Mutations in a minibinder against a bacterial NUDIX hydrolase

The starting design is an 83-residue minibinder that meets its target, a bacterial NUDIX hydrolase, mainly through β-strand side chains. All structures and outcomes here are model predictions, not experimental results.

Target: MYIAAYLVLIKDGKILLSKRKDTGYQDGNFSLVSGHFDGAETAKQCIIREAKEEANIKLTLDATNEVHVLHQLCPDKEYMGVFLKTDYWSGTIENLKPDKCDELTWFDLDNLPSNMVPEISSALENIKNGIFYSEFGW

Starting design: MILIDKIAKTEEDAEKAKELLKEIMKELGLDNFEPAPEQTIENEKARLDIDMLEYDGKNYVAFFVWKKKDGKLYPYIQILIEV

The two are predicted to dock like this:
């Protein structure tokens, strides 16, 4: 079983999405800035670390809050995904992992791309509806 | 591994936060820094980023202290000082 953190970054009605590339899973589809826990870290610590590594975004502990938990079954893996929303950050967004991310792009919340990673699209809809816990792929 | 998250809004709190930051940076071997926006200071063990940040309608100088481990940056201390 794996644990991952996902960044829900919203500014002026737009959400930052990350297009997957050469990861072996859902490549060509939009997901979120995210990553696996390295152990001995909280979900907030994990997403603060991953946001800096992937997007040059510096999140603060105070501004970053858990908004959703996704229990996901993939063909060969089981995940618990923690989704964290942040109200403010610093840094200029930059794609620091171009080998695994094709683009970091802002999309209108009302007009998300048609090629979303399905479980991420599902989680975002649940977050919009105030649902804290959901299951995907069972 | 985040030890401290502090927001300083008074001159007294800002002075205490700066003194704490100097002590921590000395411990990490980064003790020759001047607090100014958009500055990065690092060595083999740690990194300090200094940014401008807006929070709750106000502006802060934000100090992000990271520890290095296995080629990665882990959040250690975050201090925001209202300007």
């Amino acid at each position: 079983m794996y644990i991952a953190a996902y960044l829900v970054l919203i500014k002026d009605g737009k959400i930052l999405l990350s297009k997957r590339k050469d990861t072996g899973y859902q490549d060509g589809n939009f997901s979120l800035v995210s990553g696996h826990f390295d152990g001995a870290e909280t979900a907030k610590q994990c997403i603060i670390r991953e946001a800096k590594e992937e997007a040059n975004i510096k999140l603060t502990l105070d501004a970053t809050n858990e908004v959703h938990v996704l229990h996901q079954l993939c063909p060969d893996k089981e995940y618990m995904g923690v989704f964290l929303k942040t109200d403010y950050w610093s840094g200029t967004i930059e794609n620091l992992k171009p080998d695994k991310c094709d683009e970091l792009t802002w999309f209108d919340l009302d007009n998300l791309p048609s090629n979303m990673v399905p479980e991420i699209s599902s989680a975002l809809e649940n977050i919009k509806n105030g649902i804290f816990y959901s299951e995907f792929g069972w | 591994m985040i030890l401290i998250d502090k927001i300083a809004k008074t001159e007294e709190d800002a002075e205490k936060a700066k003194e704490l930051l100097k002590e921590i940076m000395k411990e990490l071997g980064l003790d020759n820094f001047e607090p100014a926006p958009e500055q990065t200071i690092e060595n083999e063990k740690a990194r300090l980023d200094i940014d401008m940040l807006e929070y709750d309608g106000k502006n802060y100088v934000a100090f992000f202290v990271w520890k290095k481990k296995d080629g990665k940056l882990y959040p250690y201390i975050q201090i925001l000082i209202e300007v």

The binder's strands cover the target's Gln45–Glu53 helical face, its Lys58–Asp62 stretch and its Tyr88–Ser90 loop. Each variant is compared with the baseline, the best design so far. Mutations are always in the binder.

Asp51→Tyr/Leu53→Asn/Lys72→Glu replaces salt bridges to target Lys58 and Asp38, a hydrogen bond to target Ser90 and packing on the Tyr88 loop. The predicted binding call is a large loss. No reliable pose emerges, but removing a charge pair and placing glutamate near target Asp38 could both be costly.

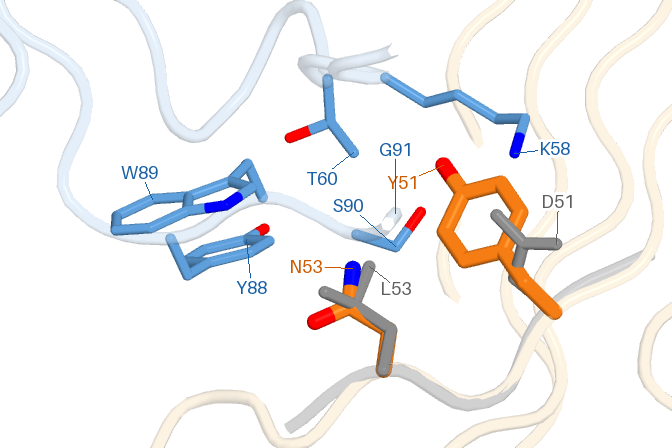
Leu53→Asn and Asp51→Tyr overlaid on the earlier pose near target Lys58, Tyr88 and Ser90, with old side chains gray, new ones orange and target residues blue. Here and below, any dashes link polar atoms that lie close in one sampled model; the description keeps to bonds found in a majority of the models.

In Ile2→Lys/Tyr55→Arg/Gln78→Ser, Ile2 originally grazes target Gln45, Tyr55 hydrogen-bonds to target Asp62 and rests on Tyr88, and Gln78 bonds to the target backbone at Leu59 and Leu61. Predicted binding stays about level. Arg55 forms a salt bridge with Asp62, while the short Ser78 loses the backbone bonds, so the effects may cancel.

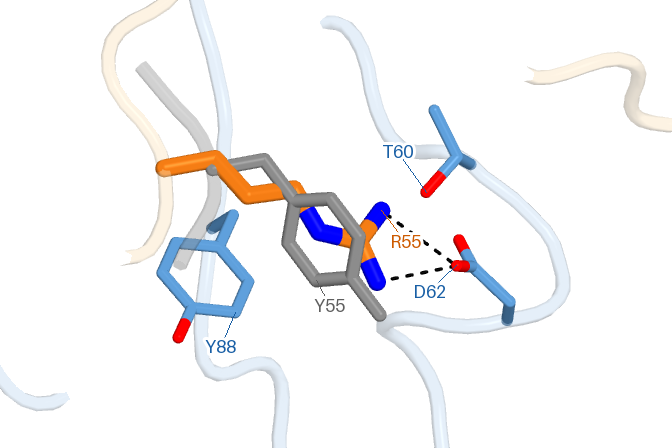
Tyr55→Arg beside target Thr60, Asp62 and Tyr88.

Met1→Gly/Tyr55→Arg changes the same tyrosine and a methionine whose backbone bonds to target Gln45. The modelled complex shows improved binding, and this becomes the baseline. Arg55 pairs with target Asp62 while still lying against Tyr88, Gly1 adds a backbone bond to target Ala40, and binder Asp49 pairs with target Lys52. Arginine plausibly suits a site with an acid beside an aromatic ring, though neither mutation is isolated.

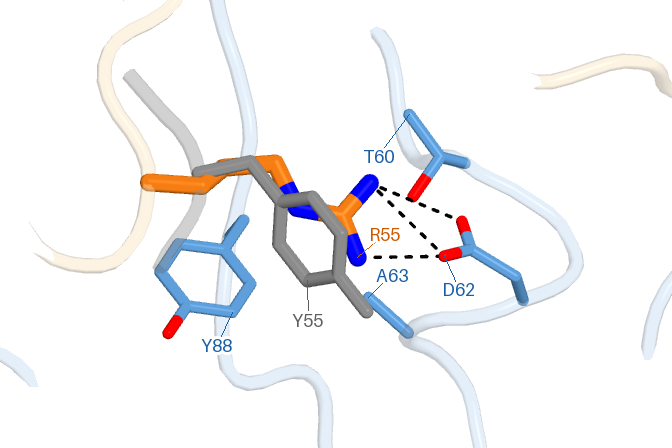
Tyr55→Arg with target Thr60, Asp62, Ala63 and Tyr88.

Asp49→Ser/Leu53→Tyr/Phe64→Leu removes that Lys52 salt bridge and alters packing on target Lys58, Thr60 and Ser90. Predicted affinity decreases sharply, and the binder has no dependable placement. The lost charge, added bulk or missing Phe64 ring could each be responsible.

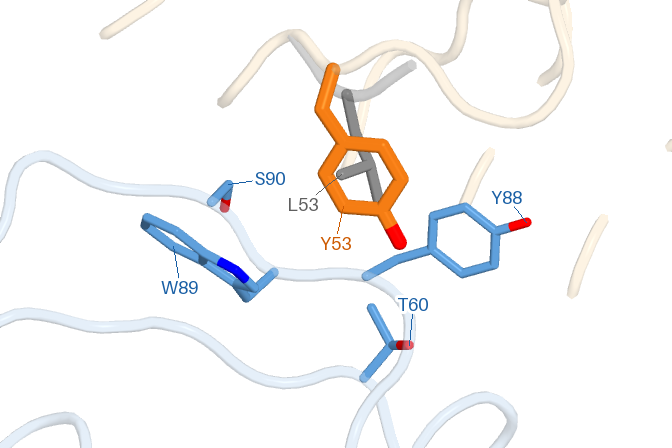
Leu53→Tyr overlaid on the earlier pose near target Thr60, Tyr88, Trp89 and Ser90.

Pro75→Leu/Ile77→Ala replaces a proline nestled against target Gln45, Ile48 and Arg49, and an isoleucine with no lasting contact. The computed verdict is impairment. Leu75 bonds to Gln45 through its backbone and reaches target Leu61 but leaves Arg49. The compact proline may fit this helix better, or losing Ile77 may loosen the binder's fold.

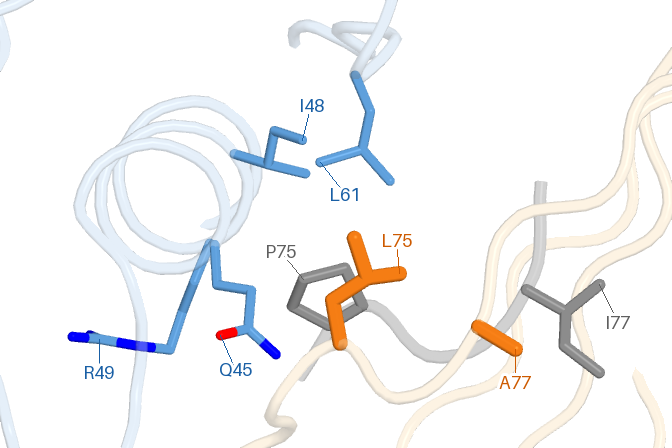
Pro75→Leu and Ile77→Ala with target Gln45, Ile48, Arg49 and Leu61.

In Asp5→Glu/Arg47→Glu/Lys72→Arg, Asp5 originally touches target Leu61, Arg47 sits near the like-charged target Lys52, and Lys72 pairs with target Asp38. The predicted call is a gain, and all three mutations are carried forward. Glu5 reaches the target backbone at Leu61 and Asp62, Glu47 turns repulsion into a salt bridge, and Arg72 engages target Asp38, Glu50 and Glu53. Better reach and charge matching probably act together.

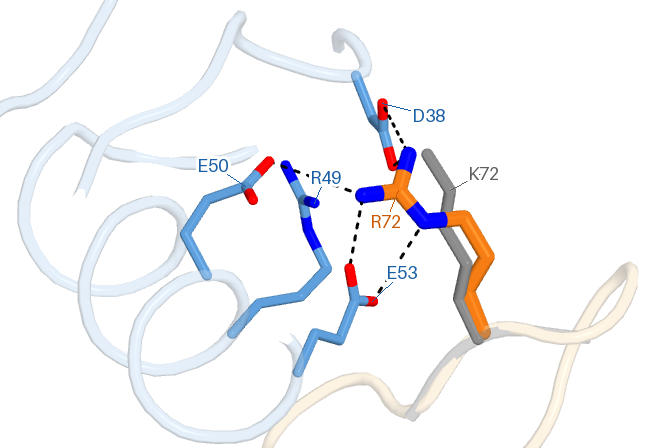
Lys72→Arg among target Asp38, Arg49, Glu50 and Glu53.

Ile2→Leu/Leu3→Phe/Leu80→Ile varies hydrophobic residues touching target Gln45, Leu61 and Thr60. Modelled binding hardly moves. Phe3 additionally reaches target Ile48, while binder Glu5 loses its bond to Leu61; extra bulk here seems to bring no net benefit.

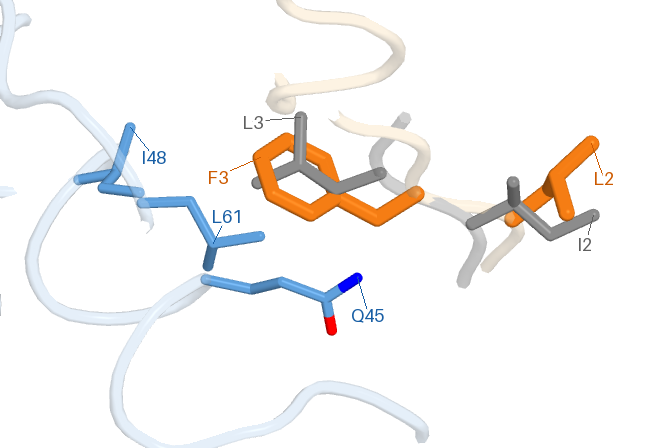
Leu3→Phe and Ile2→Leu near target Gln45, Ile48 and Leu61.

Glu47→Asp/Asp56→Asn/Phe64→Tyr alters the partner of target Lys52, a loop residue without stable contacts, and the ring on target Lys58 and Thr60. The complex shows essentially unchanged predicted binding. The shorter Asp47 only brushes Lys52, whereas Tyr64 keeps its packing and hydrogen-bonds to target Ser90, possibly compensating.

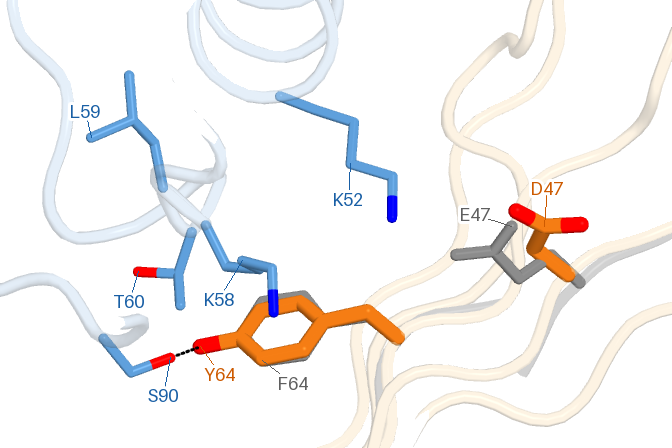
Phe64→Tyr and Glu47→Asp with target Lys52, Lys58, Thr60 and Ser90.

In Gly1→Pro/Glu54→Gln/Arg72→Lys, the original residues respectively bond to target Ala40 and Gln45, skim target Tyr88, and bridge the target's Asp38 acidic cluster. Computed affinity is maintained. Pro1 loses the Ala40 bond and Lys72 pairs only with Asp38, suggesting that the extra contacts of Gly1 and Arg72 are dispensable here.

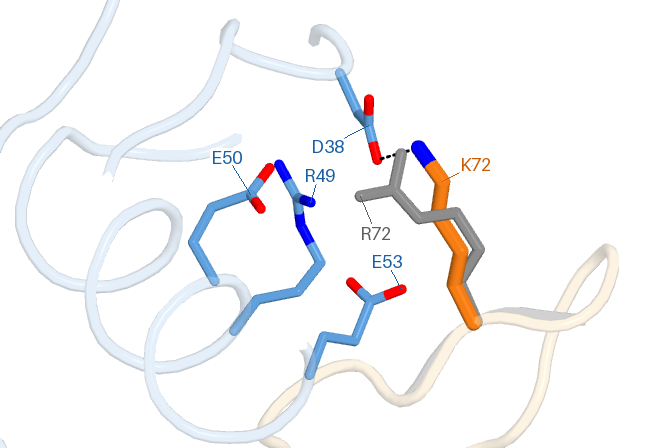
Arg72→Lys among target Asp38, Arg49, Glu50 and Glu53.

Glu5→Asn/Glu47→Phe/Phe64→Trp changes the residues bonding to the target's Leu61–Asp62 backbone, pairing with its Lys52 and covering its Lys58 and Thr60. The predicted verdict is no real change. Asn5 loses the backbone bonds but escapes repulsion from Asp62, Phe47 lies against Lys52, and Trp64 extends to target Leu59. Packing may substitute for the lost polar contacts.

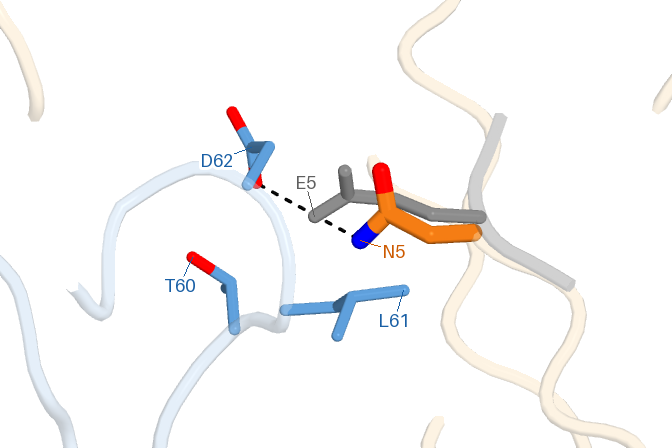
Glu5→Asn beside target Thr60, Leu61 and Asp62.

Arg55→Leu/Asp56→Glu/Phe64→Ala removes the salt bridge to target Asp62 and the ring over target Lys58 and Thr60, and lengthens a loop residue that makes no steady contact. The modelled call is a large loss, with no trustworthy pose. Both nonaromatic replacements of Phe64 accompany steep losses, which suggests the ring matters, although losing Arg55 may contribute too.

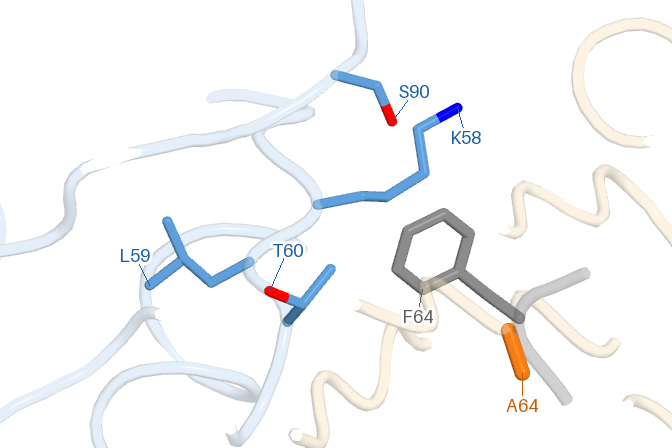
Phe64→Ala overlaid on the earlier pose near target Lys58, Leu59, Thr60 and Ser90.

Leu3→Val/Leu73→Tyr replaces leucines lying against target Gln45 and Leu61, and target Lys52, respectively. Predicted binding stays roughly where it was. Val3 keeps its partners and Tyr73 adds target Glu53, while some packing elsewhere lapses. Both positions appear tolerant of size.

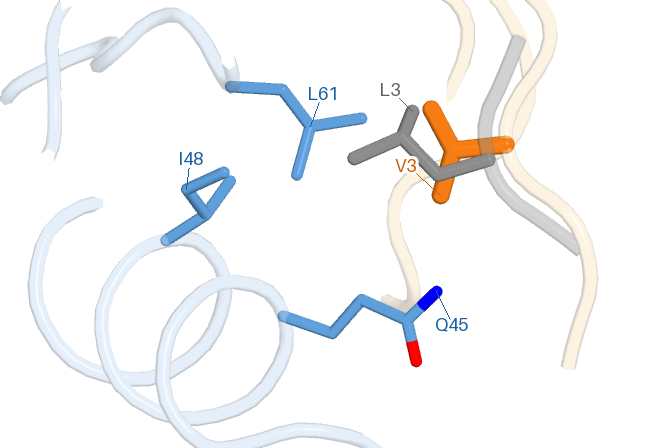
Leu3→Val near target Gln45, Ile48 and Leu61.

Met52→Gln/Gln78→Ala changes a marginal neighbor of target Ser90 and the glutamine bonded to the target's Leu59 and Leu61 backbone. Computed binding is severely impaired, and no convincing pose remains. Ser78 lost those bonds without a net penalty, so their loss may not be the whole explanation; a polar Gln52 could also disturb the binder's fold.

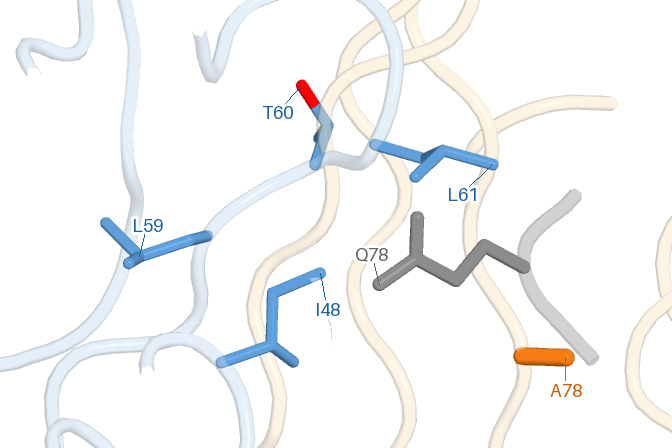
Gln78→Ala overlaid on the earlier pose near target Ile48, Leu59, Thr60 and Leu61.

In Ile50→Val/Leu53→Glu/Glu82→Gln, only Leu53 has steady contacts beforehand, with target Tyr88 and Trp89. Predicted affinity increases, making this the baseline. Binder Glu53 lies along target Tyr88, Trp89 and Ser90. Binder Asp49 gains a salt bridge to target Lys58, Arg55 bonds to target Thr60, and Asp56 settles on Tyr88, though Asp51 loses its Ser90 bond. A small reseating of the binder may explain the gain, but no single mutation can be credited.

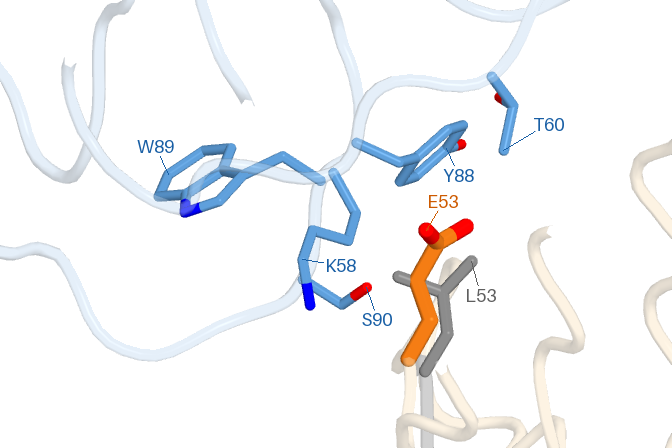
Leu53→Glu with target Lys58, Thr60, Tyr88, Trp89 and Ser90.

Asp51→Glu/Glu53→Asp/Leu73→Val alters a partner of target Lys58, the residue along the target's Tyr88 loop, and a leucine grazing target Arg49 and Lys52. The computed verdict is little change. Glu51 preserves the salt bridge, Asp53 largely withdraws, and Val73 leans on Lys52. The packing of binder Glu53 therefore seems nonessential.

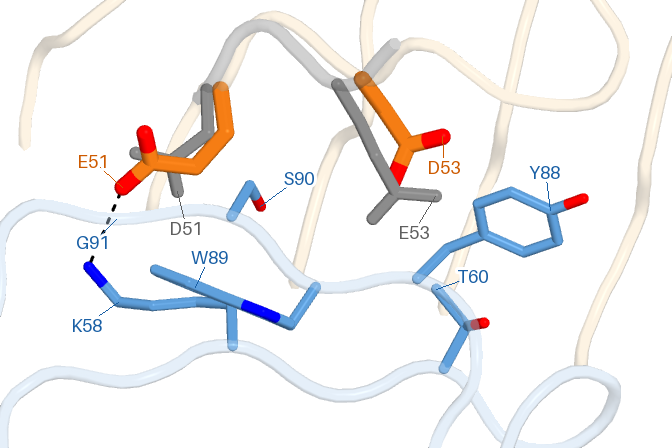
Asp51→Glu and Glu53→Asp near target Lys58, Tyr88, Trp89 and Ser90.

In Gly1→Pro/Arg55→Lys/Asp56→Glu, Gly1 originally bonds to target Ala40 and Gln45, Arg55 engages target Thr60, Asp62 and Tyr88, and Asp56 bonds to Tyr88. The predicted call is a large loss. Lys55 keeps the salt bridge and bonds to Tyr88 but loses Thr60, Glu56 disengages, and Pro1 merely rests on Ala40. Since Pro1 was tolerated earlier, positions 55 and 56 are the likelier cause.

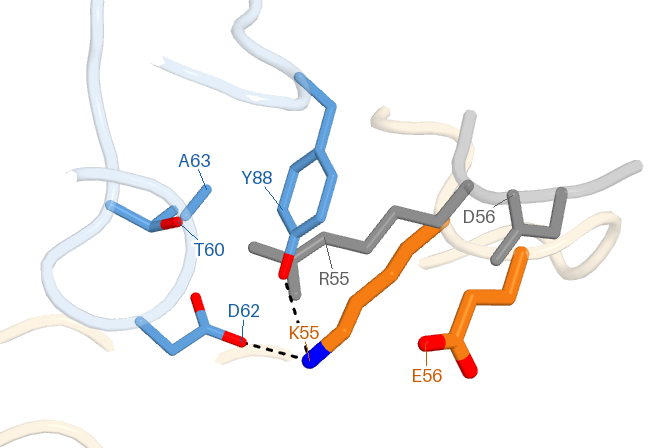
Arg55→Lys and Asp56→Glu beside target Thr60, Asp62, Ala63 and Tyr88.

The best design overall carries Met1→Gly/Asp5→Glu/Arg47→Glu/Ile50→Val/Leu53→Glu/Tyr55→Arg/Lys72→Arg/Glu82→Gln. Its interface is modelled with confidence, and its predicted binding is far better than that of the start.

Final design: GILIEKIAKTEEDAEKAKELLKEIMKELGLDNFEPAPEQTIENEKAELDVDMEERDGKNYVAFFVWKKKDGRLYPYIQILIQV

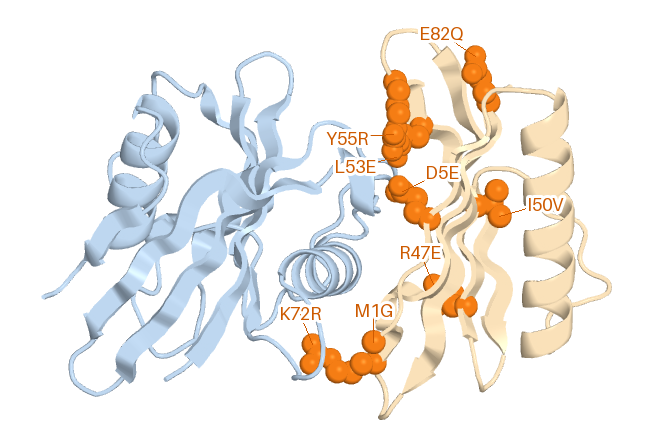
The final complex, with the target pale blue, the binder pale orange and side chains that differ from the start as orange spheres.

Against this target, the predictions favor matched charges around a packed center. Acids at binder positions 49 and 51 face target Lys52 and Lys58, Arg55 with Asp56 covers target Thr60, Asp62 and Tyr88, and arginine or lysine at 72 meets target Asp38. Position 64 suits an aromatic ring over target Lys58 and Thr60. Pro75 and Gln78 are worth keeping, as are Trp66 and Tyr74, which hold the target helix but were never varied. Positions 3, 5, 47 and 73 accept several side chains, and glutamate is favored at 53, with aspartate tolerated.

The predictions argue against removing the acids at 49 or 51, placing an acid at 72, making 64 small or aliphatic, replacing Arg55 and Asp56 together, and combining Gln52 with Ala78. Every variant carries several mutations, so these single-position preferences remain inferences.